# Shaping a nanobody against a DjlA-like domain

The target is a co-chaperone DjlA N-terminal domain-containing protein from Magnetospirillum: MTPTDLTFDQCKAIAIFAFHMMVADHKAVQAEVRRVDWLEKQLGVEGKIAPAEYFAEPDIALFPDSRSRVALLAELYQVALADGYEHPDEHALLKRLIKAFLLPSITMSALNDWAHRPADSRPPLFEAVPLH

The starting binder is a nanobody: EVQLQASGGGLVQAGGSLRLSCAASGSDFGVLPGAWYRQSPGKERELVAKSSVGTTTYADSVKGRFTISNDAAKNTVDLQMNSLKPEDTAVYYCNALFLNIVSTRKVLADVWGQGTQVTVSS

Predicted starting complex, target first:
């Protein structure tokens, strides 16, 4: 993952999107909340998001390029798979983002394959996922 | 302590309208995805409408007649009920998730409001 490749605002937005996806079914499990807490730590935004900021969907314009869009989707795919979705693109939030981002099909196929690998066997994201 | 207060129930003739309101109080933390459930006599509680960020979900029996909305300024989750039918008679309950941050950890609380009776006469 590439916190050094993302702005602080992009990292906050990724964490907020992950939180929204986790609470979408209205059945928040504390273990899933701790997964988002851990993600915030990895993104360098732990303690930097006020409670009120979680209530608004981040502006997708924060992700203008293929690299930042793949970075966002990669995190959300991992959250969806950890929450038991076999097909992350069936999650309502992910459907909207994928439709809005219009990434090449080869990019999306490679991302899906990458996310489904066991965590200990995943290559670096941008070595495995073509941006064009 | 976070509380939800439901209001707006009452008696209405079939074809009429009611607006239910669920107000959150006791915290500056906002209301996460809000929902309305109902329980008719002799039946289990069922989901009527749920508002999540970017999506809404309705029971098939109320689609096109009921609208859920959030008002962040008033900190409420409202249910507009139009074209009411006798089968909509039930006790309606609101439910929401509240976010609290303790140190750097998020803590969610699942909070229910008291029920409000809706009775639709034929």
């Amino acid at each position: 993952m590439t916190p050094t490749d993302l702005t602080f605002d992009q990292c906050k937005a990724i964490a907020i999107f992950a939180f929204h996806m986790m609470v979408a079914d209205h059945k928040a499990v504390q273990a899933e909340v701790r997964r988002v807490d851990w993600l915030e730590k990895q993104l360098g935004v732990e303690g930097k998001i006020a409670p009120a900021e979680y209530f608004a969907e981040p502006d997708i314009a924060l992700f203008p390029d293929s690299r930042s869009r793949v970075a966002l989707l990669a995190e959300l795919y991992q959250v969806a798979l950890a929450d038991g979705y076999e097909h992350p693109d069936e999650h309502a939030l992910l459907k909207r983002l994928i439709k809005a981002f219009l990434l090449p099909s080869i990019t999306m196929s490679a991302l899906n394959d990458w996310a489904h690998r066991p965590a200990d066997s995943r290559p670096p994201l941008f070595e495995a996922v073509p941006l064009h | 302590e976070v509380q939800l207060q439901a209001s707006g129930g009452g008696l209405v003739q079939a074809g009429g309208s009611l607006r239910l309101s669920c107000a959150a109080s006791g915290s500056d933390f906002g209301v996460l995805p809000g929902a309305w459930y109902r329980q008719s006599p002799g039946k289990e509680r069922e989901l009527v409408a749920k508002s999540s960020v970017g999506t809404t979900t309705y029971a098939d029996s109320v689609k096109g007649r009921f609208t859920i909305s959030n008002d962040a300024a008033k900190n409420t989750v409202d249910l507009q009920m139009n074209s009411l039918k006798p089968e909509d008679t039930a006790v309606y309950y609101c439910n929401a998730l509240f976010l609290n941050i303790v140190s750097t950890r998020k803590v969610l609380a699942d909070v229910w409001g008291q029920g409000t009776q809706v009775t639709v006469s034929s």

The site is largely helical, with hydrophobic residues (Phe19, Val23, Val33, Tyr54, Phe55), acidic residues (Asp37, Glu40) and a loop bearing His26. All three of the binder's complementarity-determining regions (CDRs) reach it. Residues are numbered sequentially along each chain, without an antibody numbering scheme.

Every structure and binding effect here is computed, not measured. Each step changes the incumbent, the best binder so far, and is judged against it.

## 1. Pro33Thr, Thr57Ser and Val107Ile

In CDR1, Pro33 rests against target Val23 and His26, hydrogen-bonding to the latter through its backbone. Thr57 in CDR2 has no lasting contact, and Val107 in CDR3 grazes target Gln30. The trio is predicted to bind better and becomes the incumbent.

The binder shifts. Thr33 hydrogen-bonds to target His26, Ile107 meets target Phe19 and Ala28, and the Gly54 backbone bonds to target Arg96, although a bond to target Ala24 is lost. The new polar contacts may help, but no single change can be credited.

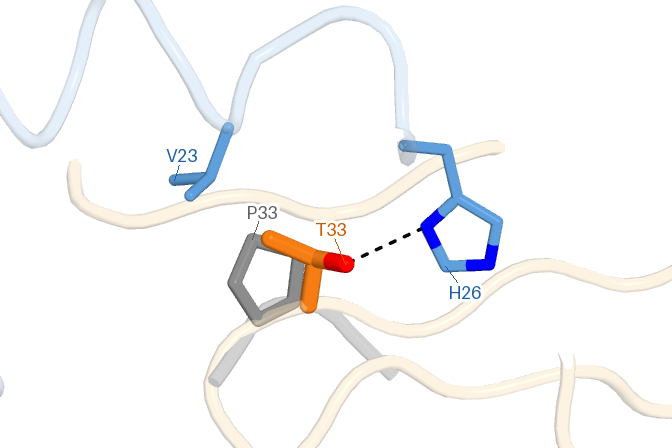
Pro33Thr beside target Val23 and His26, with the old side chain gray, the new one orange and target residues blue. Dashes in these pictures mark polar contacts in a single prediction; the text counts only contacts that most of the models share.

## 2. Thr104Gly

Thr104 in CDR3 only brushes target Pro51. Predicted binding is stronger with glycine, and the change is kept.

Gly104 makes no stable contact, but the binder resettles. Ile101 trades target Phe55 for Pro51 and Tyr54, Lys106 gains target Phe19, and Arg105 loses its salt bridge to target Asp37. Glycine's flexibility probably lets the loop seat its neighbours better.

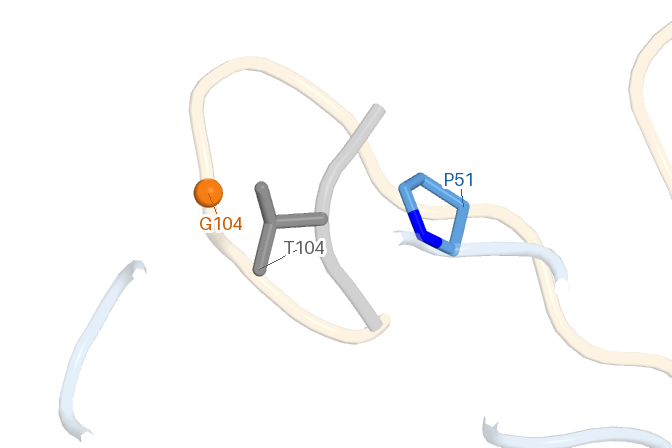
Thr104Gly near target Pro51.

## 3. Ser52Asn

Ser52 in CDR2 lies at the edge of target Ala24. The change is predicted to be harmless but no help, so the incumbent stands.

Asn52 touches that alanine and hydrogen-bonds to its backbone. The bond may merely repay the cost of displacing water.

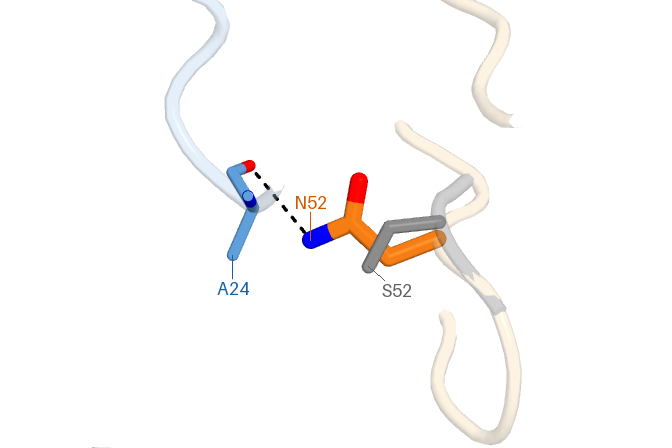
Ser52Asn beside target Ala24.

## 4. Gly34Asn, Leu97Ile, Leu99Pro and Leu108Met

Gly34 skims target His26, while Leu97 contacts both His26 and Val23. Leu99 lies against target Phe19, Tyr54 and Phe55, and Leu108 lightly touches the surface around target Val33. This variant is predicted to bind far worse and is dropped.

No reliable placement emerges, so its contacts are unknown. Proline is one suspect, since it restricts the backbone where leucine meets three aromatic rings.

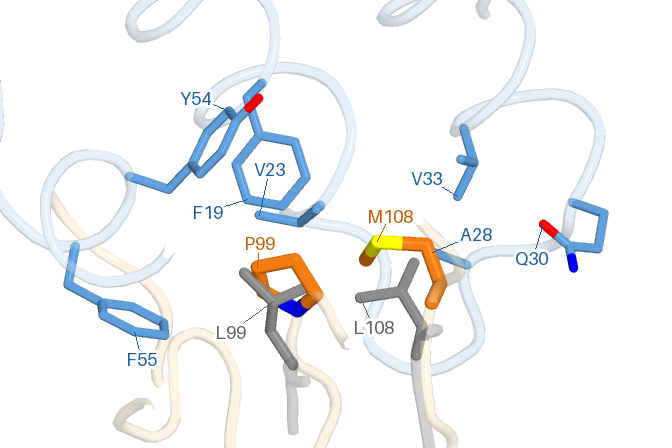
Leu108Met and Leu99Pro with target residues including Phe19, Val33, Tyr54 and Phe55.

## 5. Val31Tyr

Val31 in CDR1 makes glancing contact with target Phe55. Tyrosine is predicted to weaken binding and is not kept.

The ring gains no closer hold, and binder Thr55 loses its hydrogen bond to target Arg96. The contacts do not explain that distant effect.

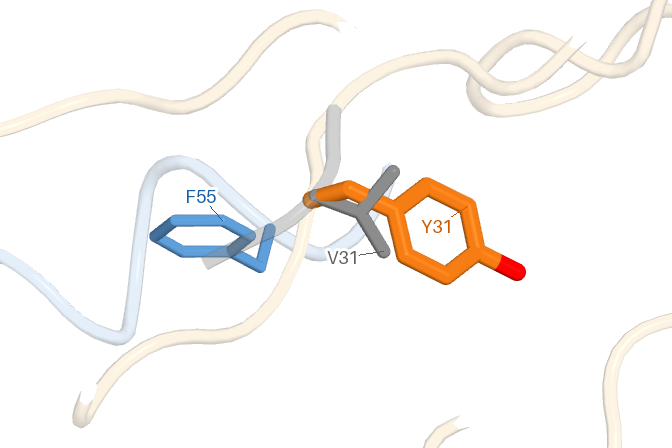
Val31Tyr near target Phe55.

## 6. Gly30Lys

Gly30 in CDR1 also sits at the fringe of target Phe55. Predicted binding is about the same with lysine, and glycine stays.

Lys30 does lie against the ring, but such a peripheral contact seems to be worth little.

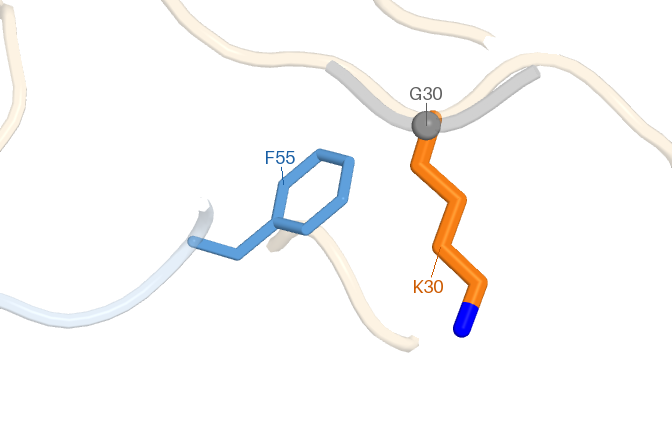
Gly30Lys beside target Phe55.

## 7. Gly30Lys, Ser52Gly, Thr55Ser and Leu99Phe

Gly30 and Ser52 graze target Phe55 and Ala24, respectively. Thr55 bonds to target Arg96, and Leu99 occupies the aromatic patch. Together the changes leave predicted binding essentially unchanged, and none is adopted.

Phe99 keeps all three aromatic partners and Lys30 reaches target Phe55, while Gly52 loses contact and Ser55 gives up the hydrogen bond. Phenylalanine appears to fit, though gains and losses may cancel.

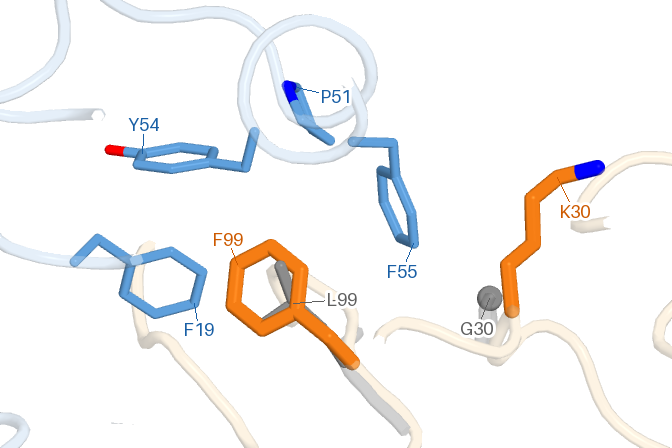
Leu99Phe and Gly30Lys with target Phe19, Pro51, Tyr54 and Phe55.

## 8. Val53Gln

Val53 in CDR2 nestles against target His20, Ala56 and Glu57. With glutamine, predicted binding is much weaker, so valine remains.

Gln53 hydrogen-bonds to target His20 but leaves the other two residues. One polar bond apparently cannot replace the fit of a compact, nonpolar side chain.

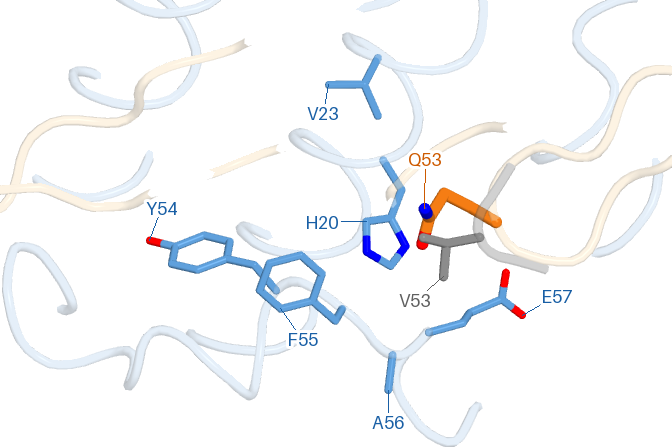
Val53Gln among target residues including His20, Ala56 and Glu57.

## 9. Leu99Trp

Leu99 sits among target Phe19, Tyr54 and Phe55. Tryptophan is predicted to be very harmful and is rejected.

It touches the same rings, but binder Thr55 loses its bond to target Arg96, and Lys106 leaves target Phe19. A site that accepts leucine and seemingly phenylalanine may be too tight for a double ring.

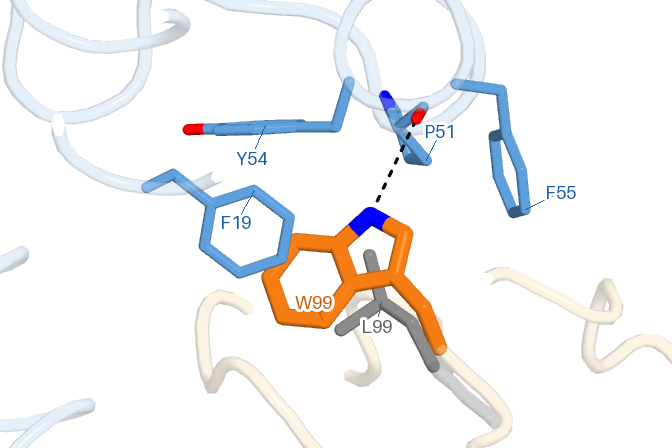
Leu99Trp with target Phe19, Pro51, Tyr54 and Phe55.

## 10. Leu32Val, Ala96Ser, Leu97Phe and Ile107Thr

Leu32 covers target Phe19, Val23 and Phe55. Ala96 brushes target His26, Leu97 contacts Val23 and bonds to His26 through its backbone, and Ile107 now lacks a steady partner. The set is predicted to weaken binding greatly and is discarded.

Val32 keeps its partners, but Phe97 loses both Val23 and the hydrogen bond. The Thr55 bond to target Arg96 also disappears. Poor fit at position 97 is a plausible but untested cause.

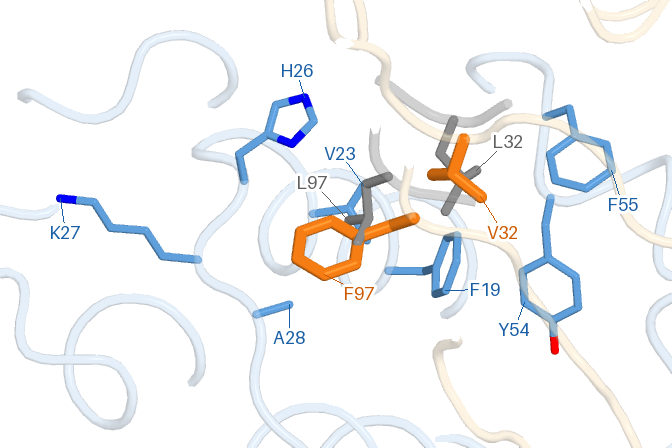
Leu32Val and Leu97Phe with target residues including Phe19, Val23, His26 and Phe55.

## 11. Gly30Arg, Val53Phe and Leu99Lys

Gly30 borders target Phe55, Val53 meets target His20, Ala56 and Glu57, and Leu99 fills the aromatic patch. Predicted binding is far weaker, and the incumbent stays.

Arg30 reaches target Phe55, but Phe53 abandons Ala56 and Glu57, and Lys99 loses Phe19. Binder Ile101 also leaves target Pro51 and Tyr54. Bulk at position 53 and charge among the rings could both contribute.

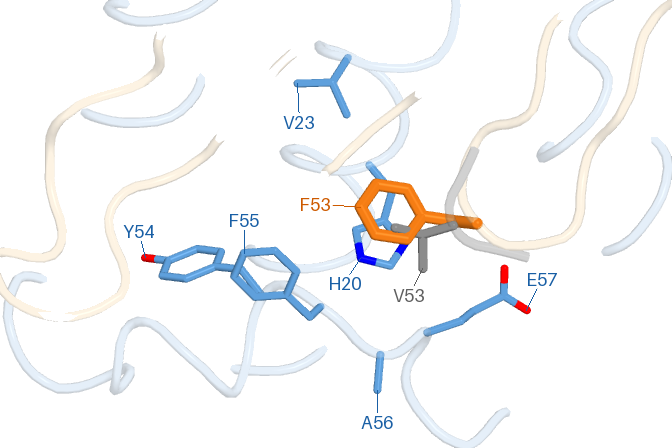
Val53Phe among target residues including His20, Val23 and Phe55.

## 12. Asp28Ser, Thr33Asn, Ser52Asn and Ala109Lys

Asp28 and Ala109 have no regular contacts. Thr33 touches target Val23 and bonds to His26, while Ser52 grazes target Ala24. The combination is predicted to be helpful and becomes the incumbent.

Asn33 keeps the His26 bond and adds one to the Val23 backbone, and Asn52 bonds to the Ala24 backbone. Ser28 and Lys109 stay out of contact. Ser52Asn alone was neutral, so Asn33 is an attractive explanation, though the binder's more positive charge could also suit this acidic target.

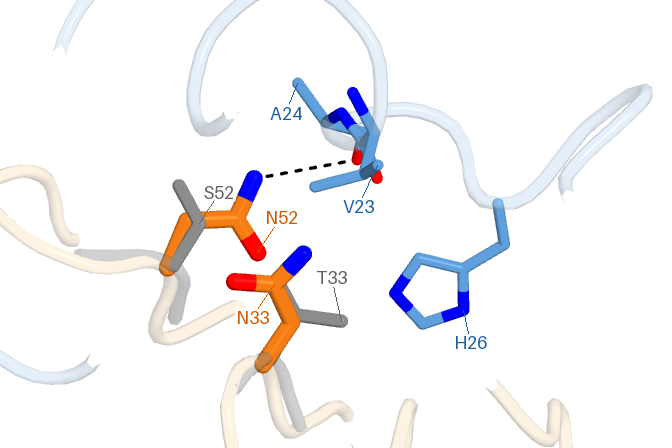
Thr33Asn and Ser52Asn with target Val23, Ala24 and His26.

## 13. Lys106Glu

Lys106 in CDR3 runs along target Val33, Val36 and Tyr54 and forms salt bridges with Asp37 and Glu40. The charge reversal is predicted to bind far worse and is rejected.

Glu106 loses every contact, probably repelled by the acidic pair. Binder Arg105 picks up target Asp37, evidently without making up the loss.

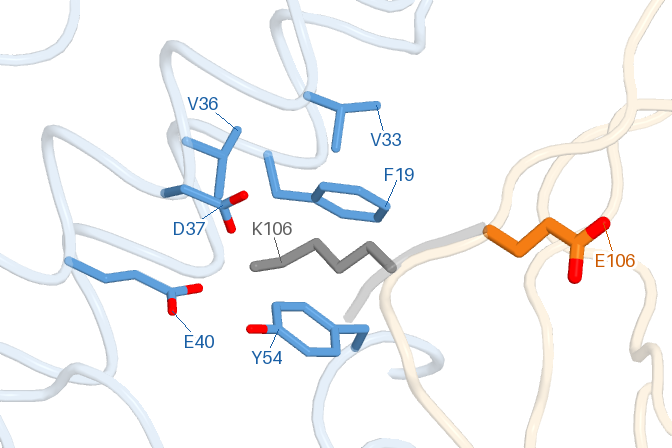
Lys106Glu with target residues including Val33, Val36, Asp37 and Glu40.

## 14. Gly30Ala, Asn52Ser, Thr55Lys and Lys106Arg

Gly30 skirts target Phe55, Asn52 and Thr55 bond to target Ala24 and Arg96, respectively, and Lys106 bridges the acidic pair. These changes are predicted to weaken binding sharply and are dropped.

Ser52 keeps its bond. Arg106 retains both salt bridges but exchanges target Val33 and Val36 for Phe19. Lys55 brings positive charge close to target Arg96, which also loses its bond to binder Gly54. Repulsion is a likely contributor, but arginine's altered fit may matter too.

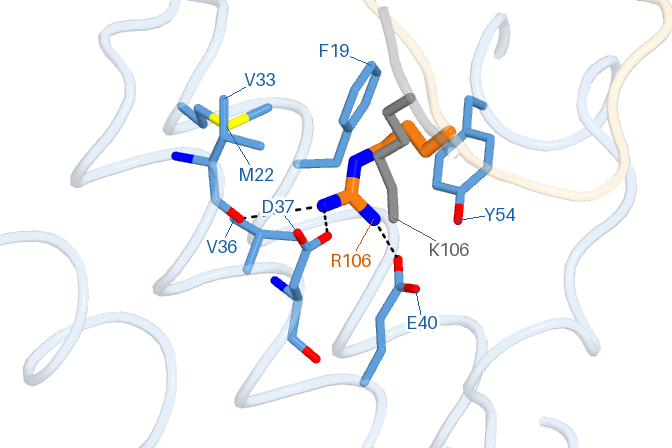
Lys106Arg with target residues including Phe19, Asp37, Glu40 and Tyr54.

## 15. Lys50His, Val53Gln, Asn95Leu and Ile101Tyr

Lys50 bonds to the target Ala24 backbone, and Asn95 to target His26. Val53 contacts target His20, Phe55, Ala56 and Glu57, while Ile101 rests on target Pro51 and Tyr54. Predicted binding is much weaker, and the set is abandoned.

The binder cannot be placed with confidence. Val53Gln was already predicted to be harmful alone, and removing two hydrogen-bonding side chains may compound the damage.

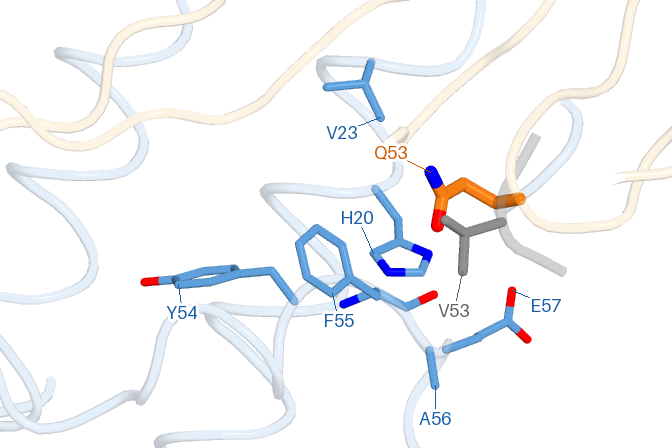
Val53Gln with target residues including His20, Phe55, Ala56 and Glu57.

## 16. Gly30Trp, Asn33Gln and Lys50His

Gly30 lies just off target Phe55, Asn33 bonds to target Val23 and His26, and Lys50 bonds to target Ala24. The variant is predicted to bind worse and is not kept.

Trp30 covers target Pro51, Ala52 and Phe55, and Gln33 bonds to the target backbone at Val23, His26 and Ala28. However, the binder shifts: His50 loses contact, Val53 leaves target Ala56 and Glu57, and Gly54 releases target Arg96. The new contacts seem to come at the expense of CDR2.

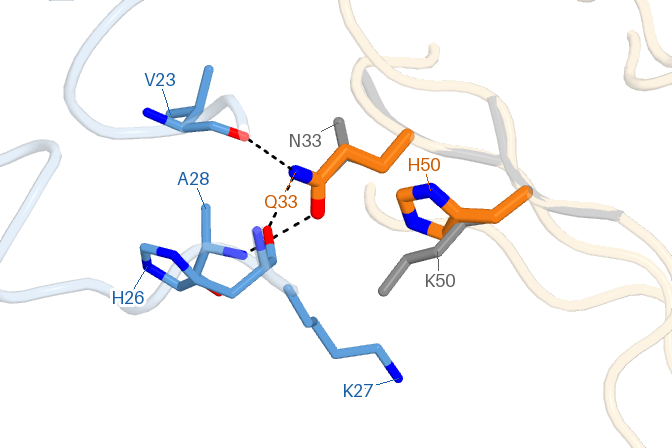
Asn33Gln and Lys50His with target Val23, His26, Lys27 and Ala28, the old binder overlaid on the new pose.

## What the predictions favor

The best design comes from step 12 and is predicted to bind far better than the start, with a confidently modelled interface. It carries Asp28Ser, Pro33Asn, Ser52Asn, Thr57Ser, Thr104Gly, Val107Ile and Ala109Lys.

Its sequence is: EVQLQASGGGLVQAGGSLRLSCAASGSSFGVLNGAWYRQSPGKERELVAKSNVGTTSYADSVKGRFTISNDAAKNTVDLQMNSLKPEDTAVYYCNALFLNIVSGRKILKDVWGQGTQVTVSS

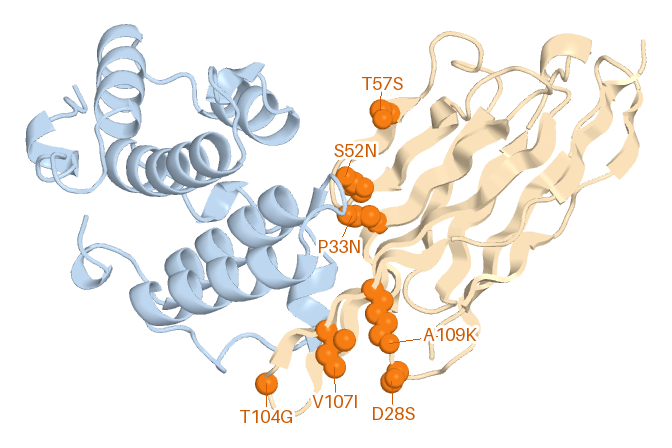
The whole complex, with the target pale blue, the binder pale orange and side chains that differ from the start as orange spheres.

The predictions favor medium-sized hydrophobic side chains over the target's nonpolar surface: binder Leu32 and Leu99 on Phe19 and Phe55, Leu97 on Val23, Ile101 on Pro51 and Tyr54, and Leu108 near Val33. Compact Val53 suits the spot beside target His20, and binder position 104 fares better as glycine.

Around target Val23, Ala24 and His26, the favored design offers hydrogen bonds from Asn33, Lys50, Asn52, Asn95 and Asp110. Binder Gly54 and Thr55 engage target Arg96, and Lys106 supplies the positive charge that target Asp37 and Glu40 call for.

The clearest changes to avoid are glutamate at binder position 106, glutamine at 53, tryptophan at 99 and, less severely, tyrosine at 31. Proline or charge at 99 and positive charge at 55 are also suspect, though seen only in combinations.